# Mutating a minibinder against a DUF2867 domain-containing protein

The target is a DUF2867 domain-containing protein from Pseudomonadota.

Target sequence: MRVTVVDSPPETSLLNAYHEAKAYTDGYSLDLPFEVTLAEYVEAFYTTWLFKLERLVLATLVDKPSNDKQAAELAAGERIIFAAWTLEAREADQILMCDFLSKTRSWLMCDGNRMWFGSAIVPKAVHSNGKAYLGIGFHLLIPFHRLYSKALLRAAAQKLIRLNKAH

Starting binder sequence: QRRLTRKERRRRFFRRIYKLLFLKALRLYLARKKEIEKKKEELEEEDEEEKEEREEEIEELEEELEDLLAALIVLFYTVYQVDFLKQ

Predicted starting complex, target first:
């Protein structure tokens, strides 16, 4: 299974507004050997071993605890606040999550057997050349962010494959 | 200024724990990597039937190594990102 780098989000994506506004955006896709619903994808994504490690850090360093029931409620459309995020928008095939400081966005979409994960980072300013200014700390973190994003998408796929086999 | 609130002491405590977990995971990663390199060297000296069994063993160890690497990335990135977002 390969994670594909997505240079431009689909025009129908909730991430596209941030891409068009020249915010930093990135995106990744992965094809499963079976079809998946948005609810199945969202619940799996937020309950992987890897995301649970992030949930632990959030609970202990920012007082934003979460549990698997809350992830299931978010996936089912029954919850709008989960861990350190608030649902900004939801459509039949995608969600967009806003962090508690409104600095970043997380985008999840699925279409048949294809899953998408992407991020936006809201700039502090825009350089004269049109590029977003994210602060020196974020520029140093971007390579690690991209590796982490791919790992999150792979972890979600691995979980969905295991769940599909157990069925 | 010099005194830490209860919240700040709690955050320092957990940050220290995450640093220790990162260092332990890093030591395990490096040890696994060396183990895999040694097994690959031994593989070149075995006959063909034993090679297939050893190759499966090496693949399992490489999967464990990838999991350790993911844990290192999440510990480093998430802790650092939390600090940055709060500024």
């Amino acid at each position: 299974m390969r994670v594909t780098v997505v240079d431009s989000p689909p025009e129908t994506s909730l991430l596209n507004a941030y891409h068009e506004a020249k915010a930093y955006t990135d995106g990744y896709s992965l094809d499963l050997p079976f079809e998946v619903t948005l609810a199945e994808y969202v619940e799996a994504f937020y309950t992987t071993w890897l995301f649970k490690l992030e949930r632990l850090v959030l609970a202990t360093l920012v007082d934003k605890p979460s549990n698997d029931k809350q992830a299931a409620e978010l996936a089912a459309g029954e919850r709008i606040i989960f861990a350190a995020w608030t649902l900004e928008a939801r459509e039949a095939d995608q969600i967009l999550m806003c962090d508690f400081l409104s600095k970043t966005r997380s985008w999840l979409m699925c279409d048949g057997n294809r899953m998408w994960f992407g991020s936006a980072i809201v700039p502090k300013a825009v350089h004269s050349n049109g590029k977003a200014y994210l602060g020196i700390g974020f520029h140093l973190l971007i390579p690690f962010h991209r590796l982490y994003s791919k790992a999150l998408l792979r972890a979600a796929a691995q979980k969905l494959i295991r769940l599909n086999k157990a069925h | 200024q010099r005194r830490l609130t209860r919240k700040e002491r709690r955050r320092r405590f957990f940050r220290r724990i995450y640093k220790l977990l990162f260092l332990k995971a890093l030591r395990l990663y490096l040890a696994r990597k060396k183990e895999i390199e040694k097994k690959k060297e031994e593989l070149e000296e075995e006959d063909e039937e034993e090679k297939e069994e050893r190759e499966e063993e090496i693949e399992e160890l490489e999967e464990e190594l990838e999991d350790l690497l993911a844990a290192l990335i999440v510990l480093f990135y998430t802790v650092y990102q939390v600090d940055f977002l709060k500024q």

All structures and binding effects described here are computed predictions, not measurements.

## Round 1: Y18F and I73V

The starting binder is the first incumbent, the design to beat. Its Y18 touches target V57, T60 and L61 and hydrogen-bonds to T60 and the L56 backbone, while its I73 rests on target L147 and Y148.

With Y18F and I73V, the binder is predicted to bind less readily, so both mutations are dropped. The variant cannot be placed reliably on the target. Losing the tyrosine's hydrogen bonds is a plausible cause, but the shorter valine could also contribute.

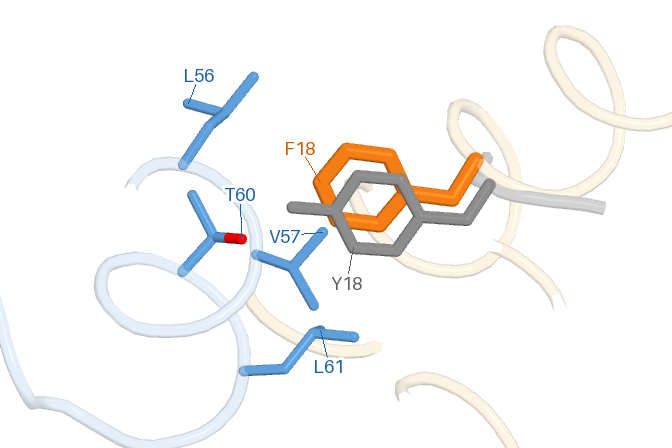
Y18F, with the old side chain in gray, the new one in orange, and target L56, V57, T60 and L61 in blue. In every panel, a dashed line is a polar contact in that particular model; the text follows the consensus of the predictions, so the two can differ.

## Round 2: F14Y

F14, in the binder's first helix, lies against target T60. In silico, F14Y should leave affinity about the same, and the incumbent stays.

Tyrosine keeps the T60 contact, suggesting that the ring matters more than the added hydroxyl. Elsewhere, binder R15 reaches target L61, while binder F84 leaves target F138.

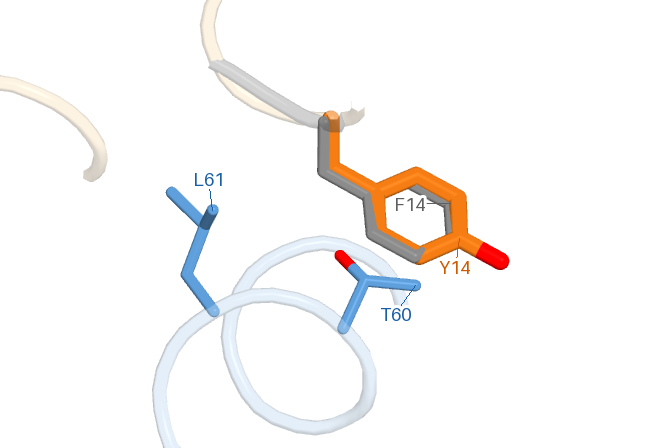
F14Y beside target T60 and L61.

## Round 3: F76I and V79T

In the binder's second helix, F76 touches target F144 and V79 touches target L61. For binding, F76I with V79T is predicted to be roughly neutral, and neither is kept.

I76 finds no lasting partner, whereas T79, similar in shape to valine, still meets L61. The F144 contact at position 76 appears dispensable.

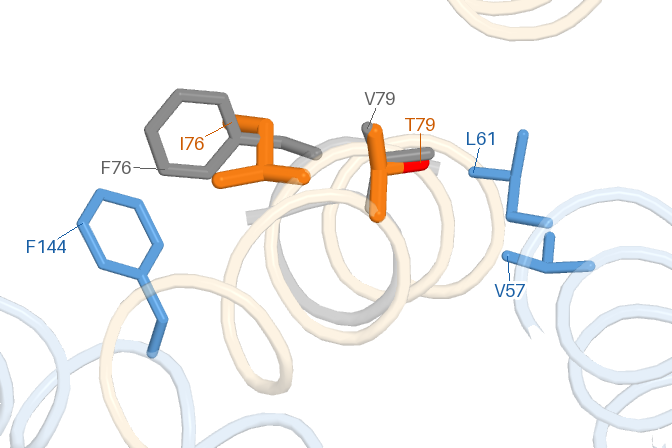
F76I and V79T with target V57, L61 and F144.

## Round 4: L85Q

Near the binder's C-terminus, L85 leans on target K103 and hydrogen-bonds to it through its own backbone. Carrying L85Q, the binder is expected to bind less readily, so leucine stays.

No trustworthy bound arrangement emerges. Polar glutamine may be a poorer partner for the hydrocarbon stem of the lysine.

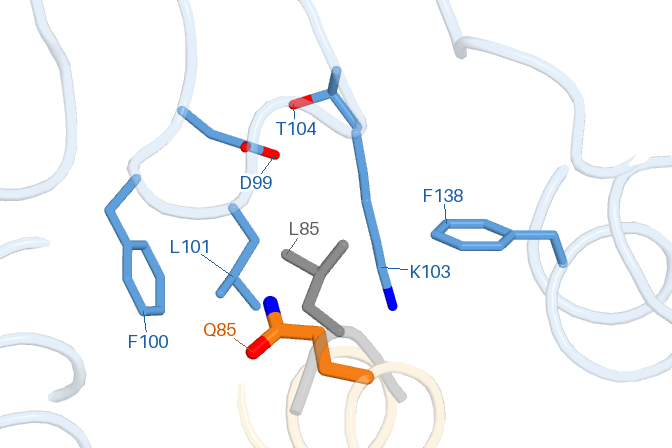
L85Q laid onto the earlier design's pose, with target D99, L101, K103, T104 and F138.

## Round 5: F14L

This mutation replaces the binder ring that touches target T60 with a branched aliphatic side chain. In silico, F14L should lower affinity, and it is discarded.

The variant's placement is too uncertain to reveal contacts. Since tyrosine is tolerated here, the position probably prefers an aromatic ring to hydrophobicity alone.

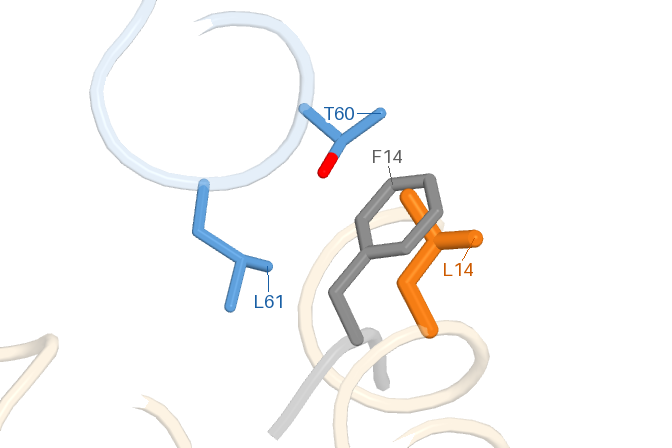
F14L beside target T60 and L61.

## Round 6: V74A

V74, in the binder's second helix, sits among target L50, L53, E54 and Y148. For binding, V74A is predicted to be strongly beneficial, and the variant becomes the incumbent.

Alanine retains only Y148, but contacts appear elsewhere: binder R15 with target L61, binder Y18 with target L56, and binder T78 with target Y148. Valine may have been too bulky, holding its neighbors away from the target. Alanine also favors helices more than valine does.

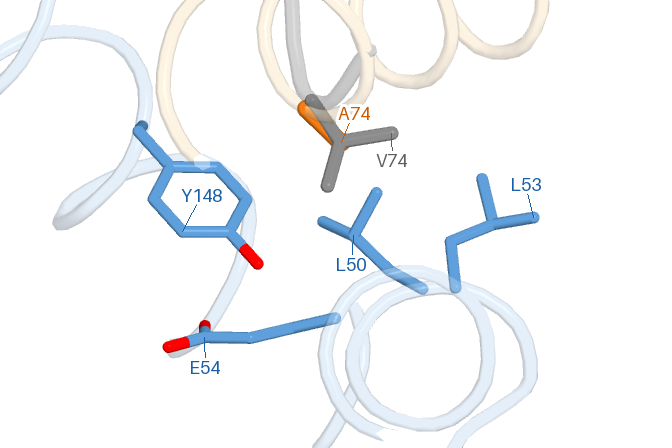
V74A among target L50, L53, E54 and Y148.

## Round 7: D67N and F84Y

Binder D67 lies against target W49, and binder F84 against target F138. With D67N and F84Y, the binder is predicted to bind more readily, and both join the incumbent.

N67 still touches W49, now without a negative charge. Y84 contacts target G137 and F138 and hydrogen-bonds to the backbone of target L134. Either change could explain the gain, since neither is tested alone.

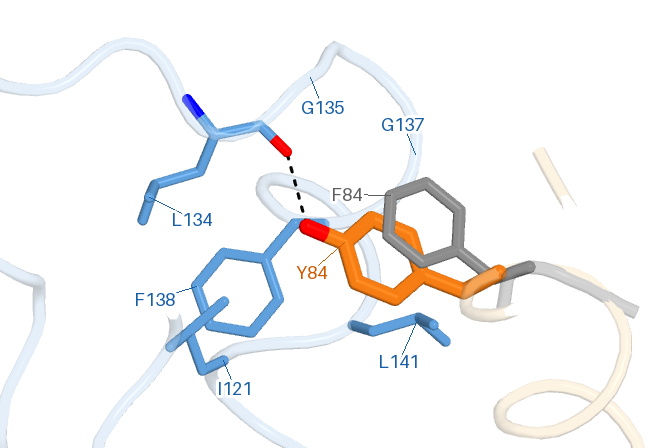
F84Y with target I121, L134, G137, F138 and L141.

## Round 8: L85S

Binder L85 both nestles against target K103 and forms a backbone hydrogen bond with it. In silico, L85S should reduce affinity, so the incumbent stands.

Serine keeps the hydrogen bond but loses the packing, and binder Q87 loses its own backbone bond to K103. Leucine's larger nonpolar side chain may help hold the binder's tail in place.

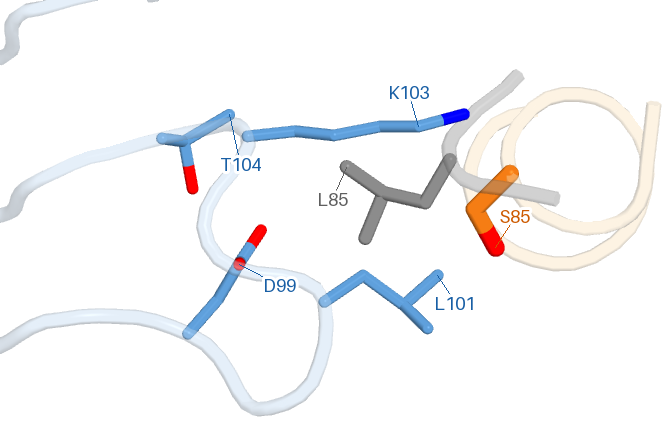
L85S with target D99, L101, K103 and T104.

## Round 9: V82I

V82, late in the binder's second helix, touches target V62. For binding, V82I is predicted to be beneficial, and it is carried forward.

Isoleucine keeps V62 and also reaches target L61. Its extra carbon probably fills spare room beside these nonpolar residues, burying more hydrophobic surface.

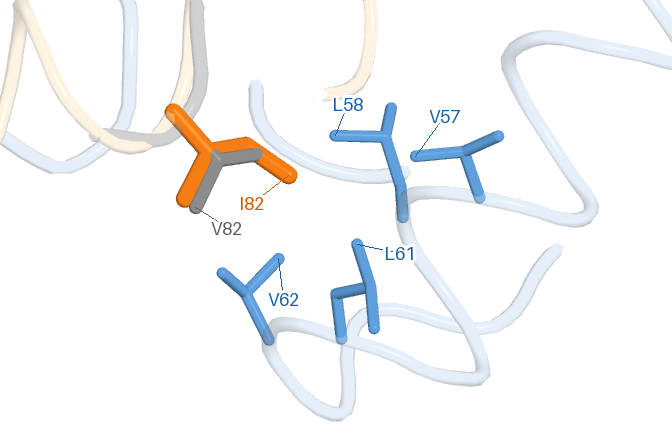
V82I with target V57, L58, L61 and V62.

## Round 10: E63D

Binder E63, in the second helix, has no consistent contact with the target. With E63D, the binder is expected to bind much as before, and the mutation is not kept.

Aspartate also finds no regular partner. Shortening a side chain outside the interface while preserving its charge likely changes little.

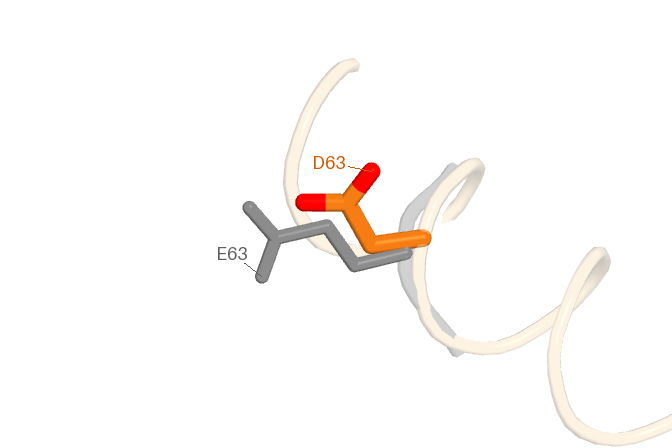
E63D on the binder, with no target residue close enough to draw.

## Round 11: I73A and Q81T

Binder I73 rests on target L147 and Y148, while binder Q81 only grazes target E54 and L141. In silico, I73A with Q81T should have little effect on affinity, and the incumbent remains.

A73 still meets both partners, and T81 just brushes L141. Neither position seems to need a long side chain, although opposing effects could cancel. This tolerance also points tentatively to Y18F as the costly mutation in round 1.

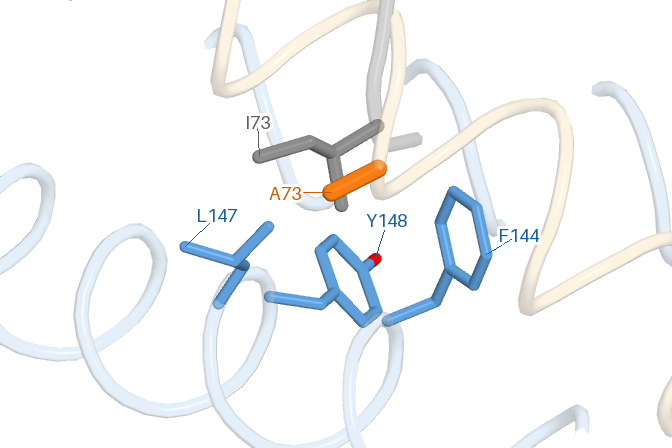
I73A with target F144, L147 and Y148.

## Round 12: Y84R

The incumbent's Y84 lies against target I121, F138 and L141 and hydrogen-bonds to the L134 backbone. For binding, Y84R is predicted to be severely detrimental, and it is rejected.

Arginine only skims target K103, G137, F138 and L141, and new contacts from binder A74 and L75 to target L53 do not compensate. A positive charge probably suits this hydrophobic patch poorly, especially near a lysine.

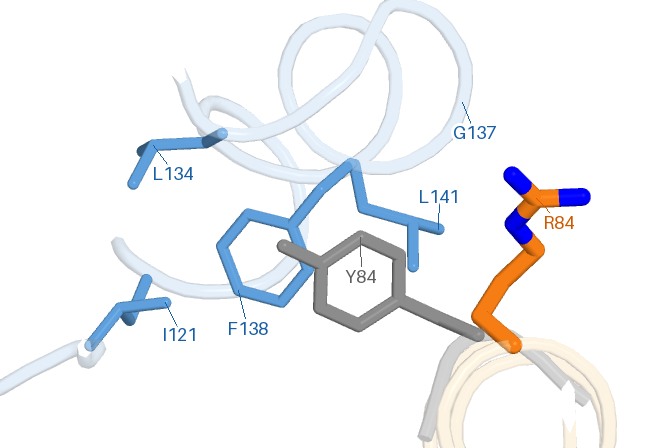
Y84R with target I121, L134, G137, F138 and L141.

## Round 13: F14Y

Binder F14 still touches target T60, and F14Y is now tried on the updated incumbent. With this mutation, the binder is predicted to bind about as readily as before, so phenylalanine stays.

Tyrosine again preserves the T60 contact, consistent with either ring serving. The salt bridge between binder E66 and target R154 disappears at no evident cost.

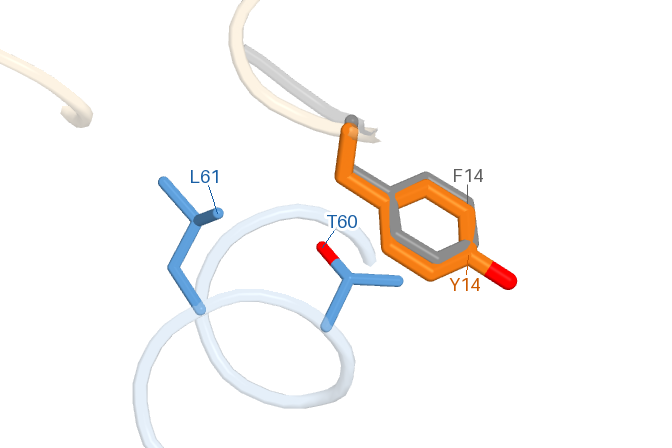
F14Y next to target T60 and L61.

## Round 14: Y84V

This mutation replaces the binder tyrosine that contacts target I121, F138 and L141 and bonds to the L134 backbone. In silico, Y84V should leave affinity largely unaltered, and tyrosine is retained.

Valine lacks the hydrogen bond but settles against target G137, F138 and L141, and binder L85 also reaches F138. Set beside arginine, this suggests that nonpolar packing matters more here than the hydrogen bond, and it cautions against crediting that bond for round 7.

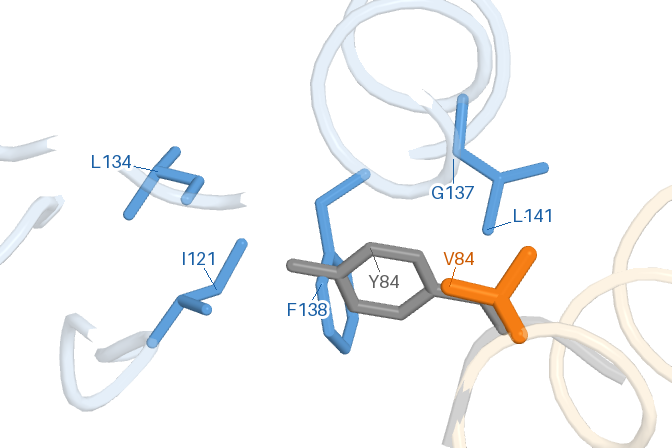
Y84V with target I121, L134, G137, F138 and L141.

## Round 15: L85Y

Binder L85 holds target K103 through packing and a backbone hydrogen bond. For binding, L85Y is predicted to be detrimental, and it is dropped.

Tyrosine touches target K103 and T104, but the backbone bonds from binder positions 85 and 87 to K103 vanish, and binder T78 loses target V57. The larger ring may displace the tail. Together with glutamine and serine, this suggests that leucine's size and nonpolar character both matter.

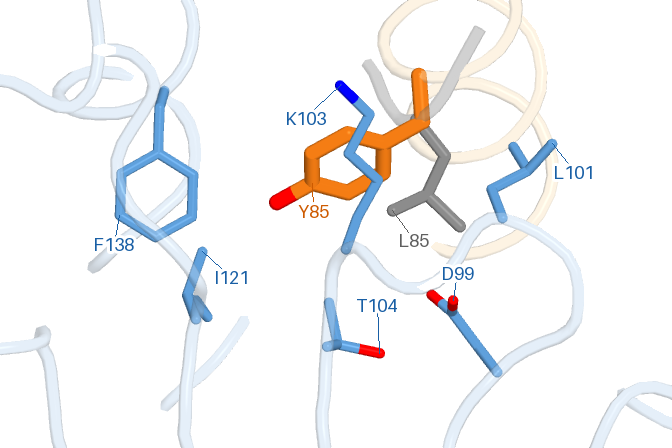
L85Y with target D99, L101, K103, T104, I121 and F138.

## Round 16: F76Y

Binder F76 rests against target F144. With F76Y, the binder is expected to bind about as before, and the incumbent is unchanged.

Tyrosine keeps the F144 contact. As in round 3, the position appears permissive.

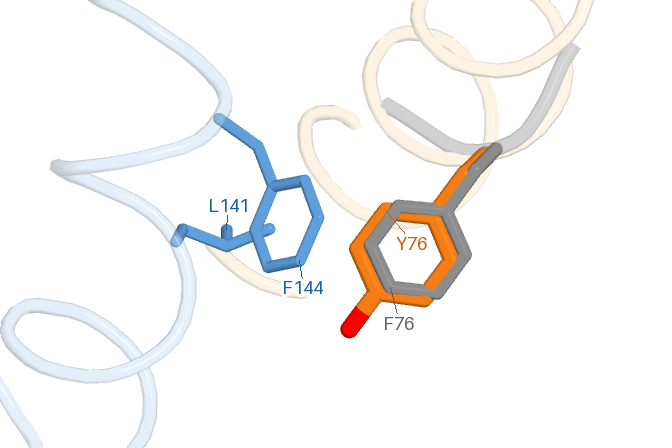
F76Y beside target L141 and F144.

## The final design: D67N, V74A, V82I and F84Y

The incumbent from round 9 is the best design overall. It is predicted to bind far better than the starting binder, and its interface is modelled with confidence.

Final binder sequence: QRRLTRKERRRRFFRRIYKLLFLKALRLYLARKKEIEKKKEELEEEDEEEKEEREEEIEELEEELENLLAALIALFYTVYQIDYLKQ

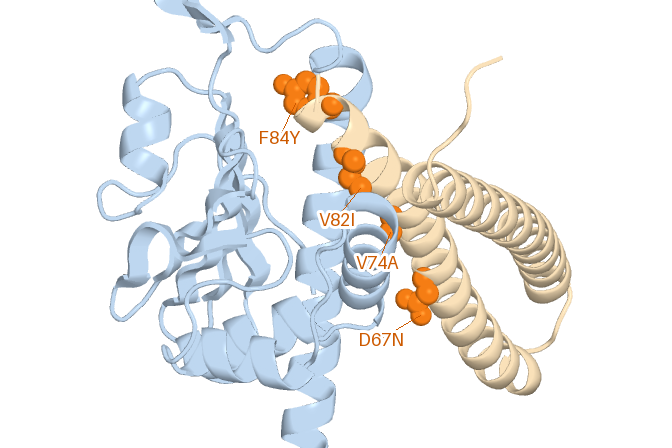
The final complex, with the target in pale blue, the binder in pale orange, and side chains that differ from the start as orange spheres.

## What this target wants from a binder

The predictions favor a closely fitted, largely hydrophobic helical face. On the binder's second helix, that means a small alanine at 74 against target Y148, isoleucine at 82 against target L61 and V62, an uncharged side chain with nonpolar surface at 84 against target F138 and L141, and leucine at 85 beside target K103. Binder Y77 lies among target L141, F144 and Y148 and hydrogen-bonds to H145, though no mutation tests its importance. Binder N67 meets target W49, but its separate contribution is unknown.

On the first helix, the predictions favor an aromatic ring at 14 against target T60 and, less certainly, the hydrogen-bonding tyrosine at 18. Binder K7 and R10, both untested, form salt bridges with target D63.

Binder positions 63, 73, 76, 79 and 81 appear more forgiving. The choices to avoid, according to the predictions, are valine's extra bulk at 74, arginine at 84, leucine at 14, and polar or bulky aromatic replacements at 85.